# Designing a minibinder against a Rhizobium DUF86 protein

A histidine on one of the target's helices meets the starting binder in two ways: it hydrogen-bonds to the backbone of a loop and rests against side chains of the next helix. The target is a DUF86 domain-containing protein from an unclassified Rhizobium, and the design is a 77-residue minibinder.

Target sequence: MSASKAPLLRLRHIRDELDWILPTFHDVSFESFAADIVQIRAAERGLLIISEAAKALPIDMLDSYPQIEWHAVRSIGNLLRHEYERVEPRTLWRTVTVSLPRLSVVIDKMLADQAG

Starting binder: SPDEFSEKDEEFAEGLVELYLNKKGKTPFEVTEERFERLVEKIMRKLEGGMTPEELEELVREKAEEYDDFDDFEDAI

A model of the two together, with the target as the first chain:
Amino acid sequence: MSASKAPLLRLRHIRDELDWILPTFHDVSFESFAADIVQIRAAERGLLIISEAAKALPIDMLDSYPQIEWHAVRSIGNLLRHEYERVEPRTLWRTVTVSLPRLSVVIDKMLADQAG
Amino acid sequence: SPDEFSEKDEEFAEGLVELYLNKKGKTPFEVTEERFERLVEKIMRKLEGGMTPEELEELVREKAEEYDDFDDFEDAI
């Protein structure tokens, strides 16, 4: 139940969040997103979970996938936890509509690489 | 050195860099790791030098109002 299985578990946690995030925000305009508190809170929660899981991934693993700005994935949760400072809706919208689809492709590759 | 800081101190410093970026309508995905980590380390050195988290947050908020360019902001911090 060792450290060798922990990266796979973290990758699956990220995959699980992406599986609902990507279809949820597909083709959602900024105006629609910004007007919908339910979408905003869902995006915040999903990103927080992804960020926490990414923080638990080994750095040397992340170094093998430089097409992703892992510092950003690992760090975005810090601002999301801030009680009195909300991530701007446009920032959040760009993250879930542009950055996370790119992450999804790489997470799938990482999962395949770990399974082999 | 980074070994002298708690994980919470590093997360705080990262949060301040993100605060700046957020106020400028940018995400951490729009900054290279090198530039992000350089600014994080600069903030962490101010904590090591005795600046309180509250003073640092105030400084970041003040300079964020003055500087739209990341490098200019970094130089001002």

That histidine is H71. Nearby, binder helix 1 runs along target S75, N78 and L79, and the loop after it reaches target A72, V73, R94 and T95. All structures and binding effects here come from computation, not measurement.

Each variant is built on the template, meaning the best design so far, and compared with it. Edits always refer to binder residues and are discarded unless stated otherwise.

## 1. L19K and N22K

In helix 1, L19 rests on target E85, while N22 contacts target L79, V87 and E88 and hydrogen-bonds to the backbone of R86 and E88. Changing both to lysine greatly weakens predicted affinity. No reliable pose emerges. Lysine may be a poor substitute for the amide that bonds to the target backbone, though either edit could be responsible.

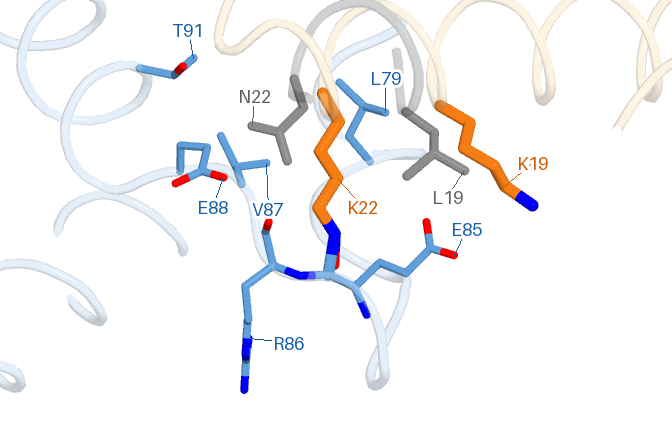
N22K and L19K near target L79, E85, R86 and E88, with old side chains gray, new ones orange and target residues blue. Each close-up shows one of several predicted models, with close polar atoms joined by dashes; the text counts only contacts that most of the models share.

## 2. K23Y

K23, in helix 1, forms a salt bridge with target E85. Once K23Y is introduced, the design is predicted to bind more weakly. Its placement is uncertain, but a plausible reading is that a bulky, neutral ring suits this acidic neighbor less than a flexible amine does.

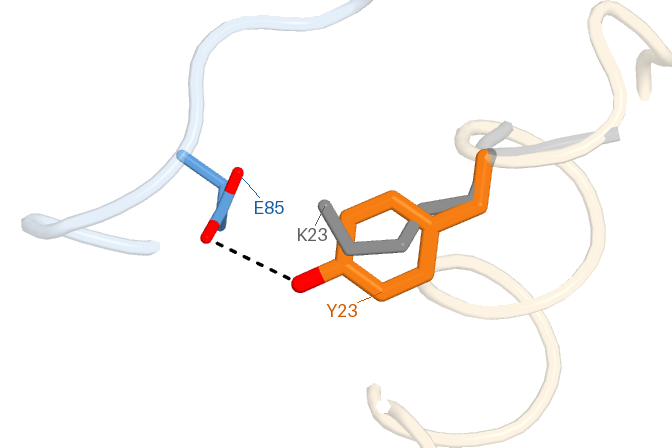
K23Y beside target E85.

## 3. G15V and E33S

G15 in helix 1 only grazes target N78 and L79, and E33 in helix 2 leans on target H71. The computed verdict on the pair is a gain, and both edits enter the template.

V15 packs against target N78 and H82, while S33 hydrogen-bonds to target E69 and H71. Binder E11 loses its salt bridge to target K55. Valine probably fills space that glycine leaves empty, although the serine's bonds could matter as much.

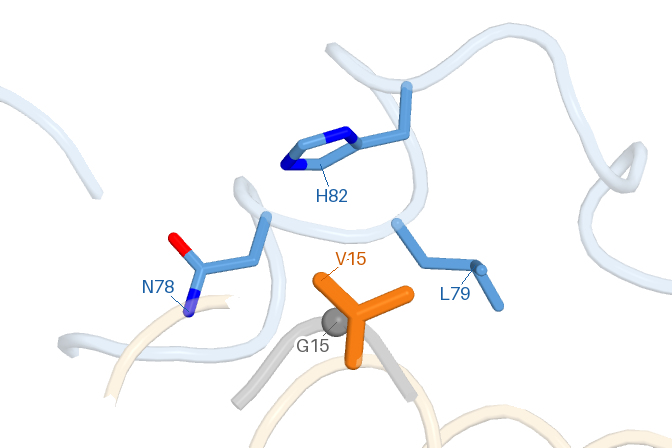
G15V with target N78, L79 and H82.

## 4. T27I and E57D

Loop residue T27 sits against target T91, and E57 in helix 3 brushes target Y84. With both edits, modelled binding drops sharply. There is no dependable complex to inspect. The larger isoleucine might crowd the loop, but the two effects cannot be separated.

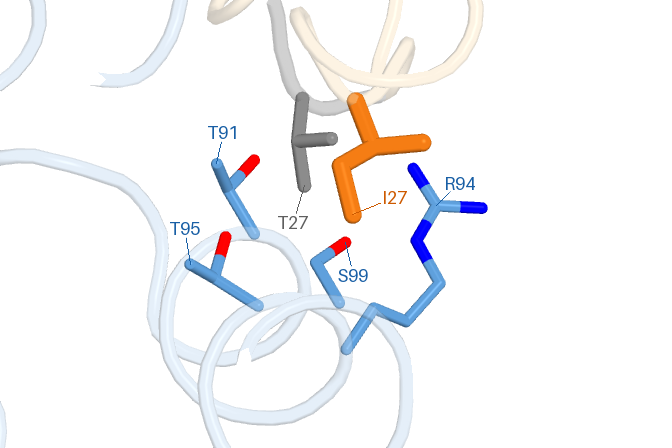
T27I with target T91, R94, T95 and S99.

## 5. E11Y, V15E and P28Q

In helix 1, E11 pairs with target R81 and hydrogen-bonds to H82, and V15 contacts target N78 and H82. Loop residue P28 lies on target A72 and I76, its backbone bonded to H71. Binding is expected to fall far below the template's. The pose is unresolved, and losing a charge pair, a nonpolar contact and proline's rigidity could each contribute.

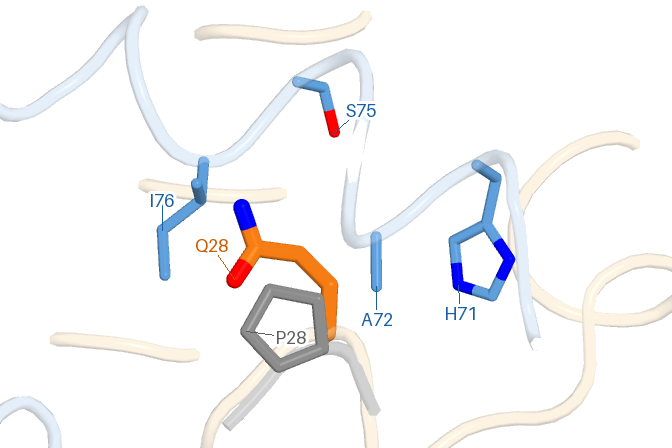
P28Q with target H71, A72, S75 and I76.

## 6. E14Q, K26N and F36G

E14 in helix 1 hydrogen-bonds to target N78, loop residue K26 skims target T91, and F36 in helix 2 rests on target H71. These edits weaken predicted affinity severely, leaving no trustworthy pose. Deleting the ring beside H71 is a reasonable suspect, though this variant does not isolate it.

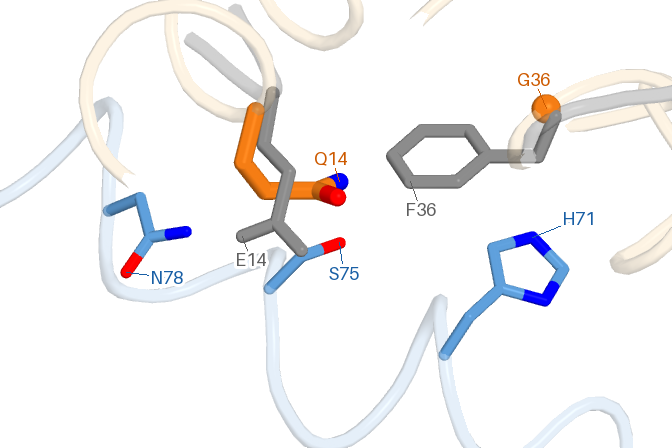
E14Q and F36G near target H71, S75 and N78, with the variant laid onto the template's pose.

## 7. G25D

G25, in the loop, makes only glancing contact with target T91 and R94. Once G25D is introduced, predicted binding is neither tighter nor weaker, and the template keeps glycine. The D25 backbone hydrogen-bonds to R94, but its carboxylate sits near the like charge of target E88. The two effects may cancel.

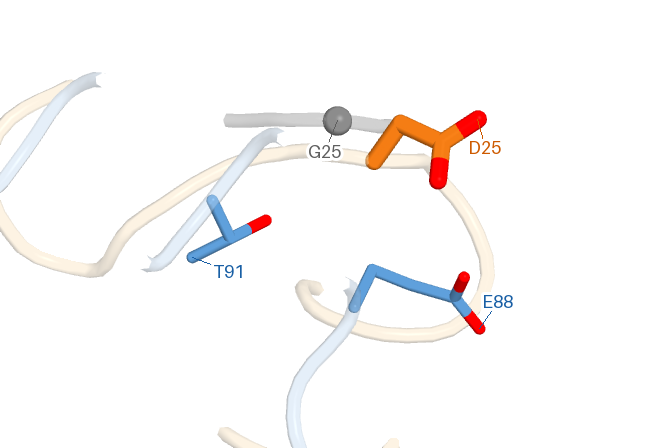
G25D with target E88 and T91.

## 8. F29L

The ring of loop residue F29 nestles among target A72, V73, T95 and S99. The computed verdict on F29L is a loss. The variant cannot be placed with confidence, but leucine presumably matches this patch of small side chains less well than a flat phenyl ring.

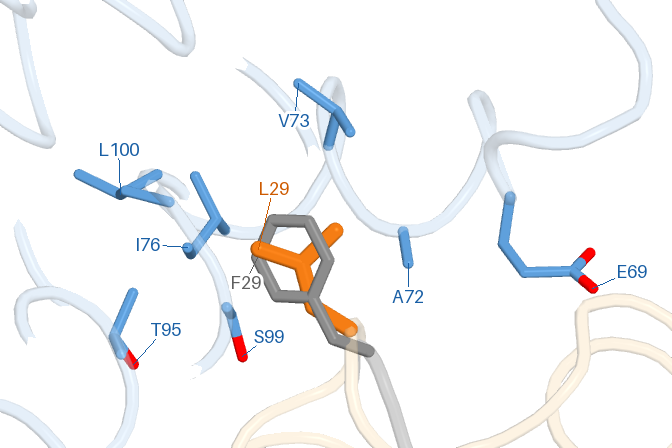
F29L amid target residues including A72, V73, T95 and S99.

## 9. V31Y

V31, also in the loop, hydrogen-bonds to target H71 through its backbone. With tyrosine here, modelled binding drops steeply and no clear pose remains. Since the original contact uses the main chain, the harm may be indirect, with a large ring distorting the loop.

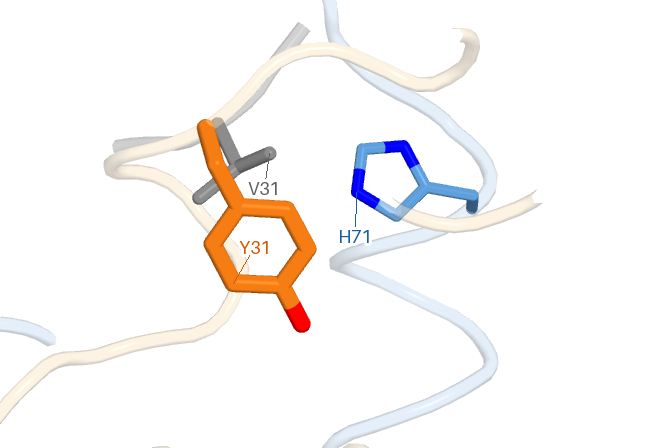
V31Y beside target H71.

## 10. F29W

This edit enlarges the F29 ring that contacts target A72, V73, T95 and S99. Binding is expected to decrease relative to the template, and the new contacts are uncertain. As leucine also loses ground, the patch seems to select for shape as well as hydrophobicity.

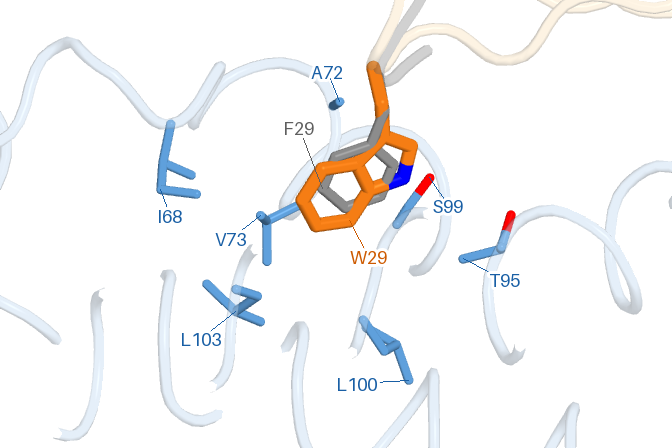
F29W with target A72, V73, T95, S99 and their neighbors.

## 11. E11S, P28Q and F36T

E11 bonds to target R81 and H82, P28 contacts target H71, A72 and I76, and F36 lies against H71. Replacing all three greatly weakens predicted affinity, and no convincing complex forms. P28Q has now appeared in two heavy losses, but both also remove E11, so its own cost is unknown.

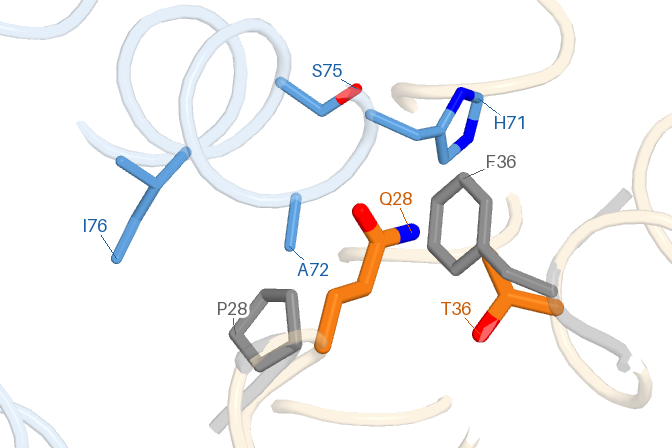
P28Q and F36T with target H71, A72, S75 and I76.

## 12. F36W

In the template, F36 of helix 2 touches target H71. Once F36W is introduced, the design is predicted to bind more tightly, and it becomes the template.

W36 keeps the H71 contact and also reaches target S75. Binder E18 gives up hydrogen bonds to target S75 and L79 and packs against L79 instead. The broader indole probably covers this stretch of helix more fully.

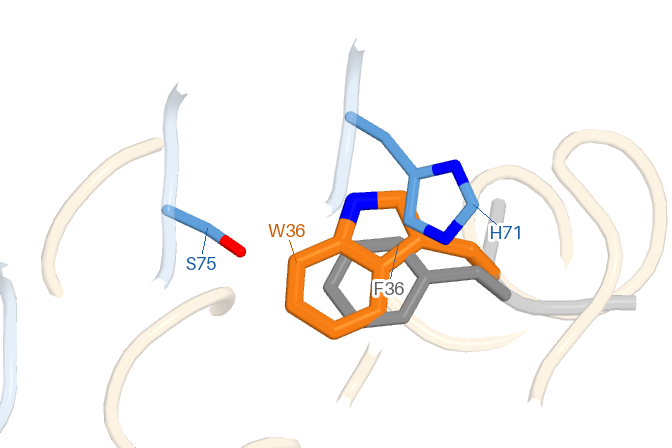
F36W with target H71 and S75.

## 13. E14D and F29Y

E14 hydrogen-bonds to target N78, and F29 occupies the target patch of A72, V73, T95 and S99. The computed verdict is a large loss, without a reliable pose. A shorter acid may not reach N78, or the added hydroxyl may be hard to accommodate in the patch.

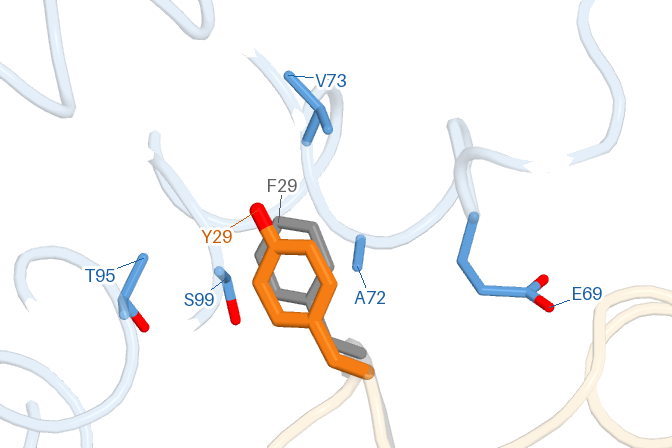
F29Y with target E69, A72, V73, T95 and S99.

## 14. V31I

V31 contacts the target through its backbone bond to H71. With isoleucine, modelled binding rises, and the edit joins the template.

The backbone bond persists. Binder F29 now also touches target E69, and binder S33 trades its hydrogen bond to H71 for packing. I31 itself adds no target contact, so its extra carbon may help settle the loop in a way that the much larger tyrosine cannot.

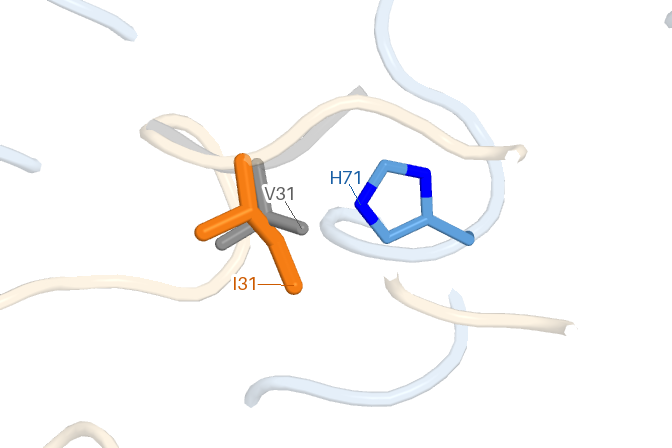
V31I beside target H71.

## 15. E18L, N22Q and E57D

E18 in helix 1 lies on target S75 and L79 and hydrogen-bonds to N78. N22 contacts target L79 and V87 and the backbone of R86 and E88, while E57 rests on target Y84. Together the edits improve predicted affinity, and all three are carried forward.

L18 covers S75 and L79 without a charge, which probably suits the nonpolar L79. Q22 keeps both backbone bonds and adds a hydrogen bond to target T91, and D57 forms a salt bridge with target R86. Binder V15 and L19 also close on L79, while binder K23 loses its bridge to target E85. No single edit can be credited.

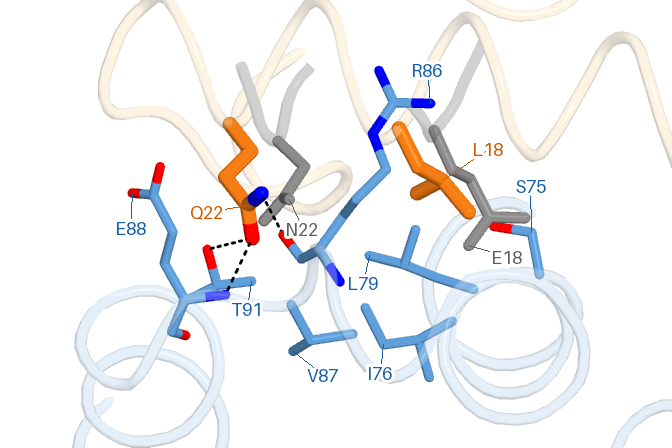
N22Q and E18L with target S75, L79, R86, V87, E88 and T91.

## 16. E11Y, E14Y and K26E

E11 now bridges target K55 and R81 and also contacts N78 and H82. E14 hydrogen-bonds to target N78, and K26 lightly touches target R94. Binding is expected to decrease greatly relative to the template. The pose is uncertain, but tyrosines cannot replace the acids' charge and may crowd this polar part of the site.

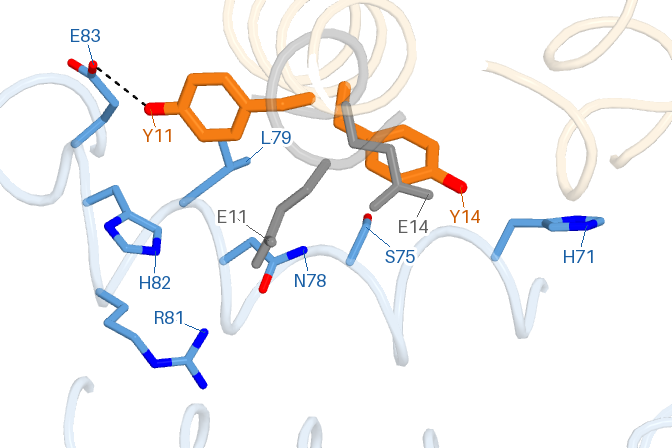
E11Y and E14Y near target residues including N78, R81 and H82.

## 17. E11P and D57H

Both acids form salt bridges, E11 with target K55 and R81, and D57 with target R86. Once the edits are introduced, the design is predicted to be a weaker binder. P11 only brushes target N78, and H57 holds R86 by a hydrogen bond. The lost charge pairs are a likely cause, and proline may also disturb helix 1.

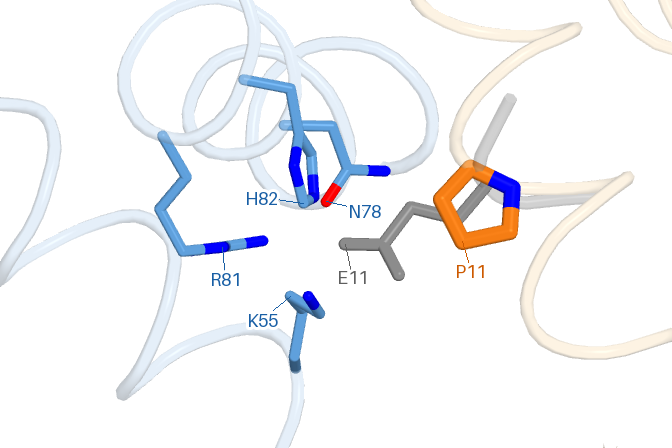
E11P with target K55, N78, R81 and H82.

## 18. Q22E and T32S

Q22 hydrogen-bonds to target T91 and the backbone of R86 and E88, whereas loop residue T32 scarcely meets target H71. The computed verdict is a loss. E22 no longer bonds to R86 and brings a negative charge close to E88, while S32 stays peripheral. This points to position 22, where a carboxylate cannot donate hydrogen bonds as an amide does, although T32S is not ruled out.

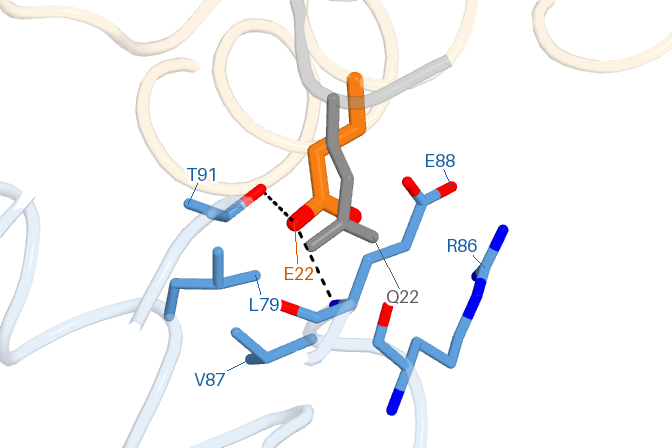
Q22E with target L79, R86, V87, E88 and T91.

## 19. E11S, E14A and E30D

E11 pairs with target K55 and R81, E14 bonds to target N78, and loop residue E30 pairs with target R94. With all three shortened, modelled binding drops.

D30 keeps its salt bridge, but S11 has no lasting contact and A14 merely grazes target L79. Binder V15 also leaves target N78 and H82. A looser hold by this part of helix 1 is the likeliest explanation.

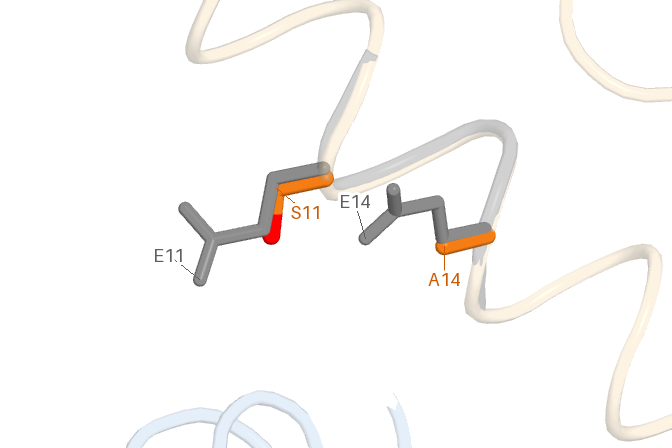
E11S and E14A, with the template laid onto the new pose and no target residue near enough to draw.

## What this target wants from a binder

The best design is variant 15, which carries G15V, E18L, N22Q, V31I, E33S, F36W and E57D. It is predicted to bind far better than the start, and its interface is modelled with confidence.

Final binder: SPDEFSEKDEEFAEVLVLLYLQKKGKTPFEITSERWERLVEKIMRKLEGGMTPEELDELVREKAEEYDDFDDFEDAI

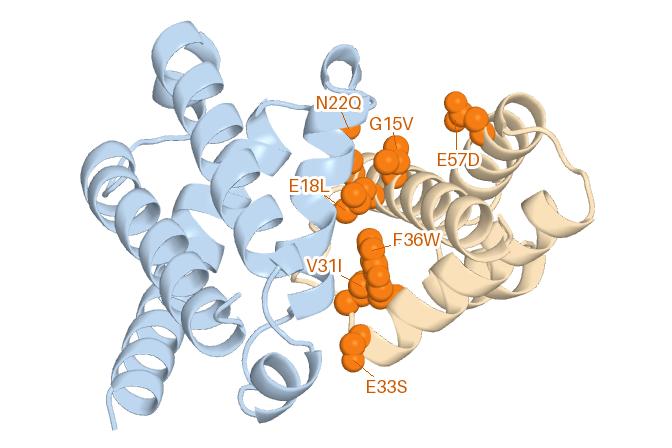
The final complex, with the target pale blue, the binder pale orange and side chains that differ from the start as orange spheres.

Along helix 1, the predictions favor a nonpolar center flanked by polar contacts. Binder V15, L18 and L19 gather around target L79. On one side, glutamate at 11 pairs with target K55 and R81, and glutamate at 14 bonds to target N78. On the other, a neutral amide at 22 bonds to the target backbone at R86 and E88. These preferences come from combined edits, as does the case for aspartate at 57 opposite target R86.

Single edits give firmer evidence for the loop and helix 2. The predictions favor phenylalanine at 29 over leucine or tryptophan, isoleucine at 31, and tryptophan at 36 across target H71 and S75. The best design also preserves the backbone bonds from binder P28 and I31 to H71, and the salt bridge from binder E30 to target R94.

The predictions argue against tyrosine at 23 or 31 and, less directly, against a charge at 22, a small residue at 36, or replacing E11, E14 or P28.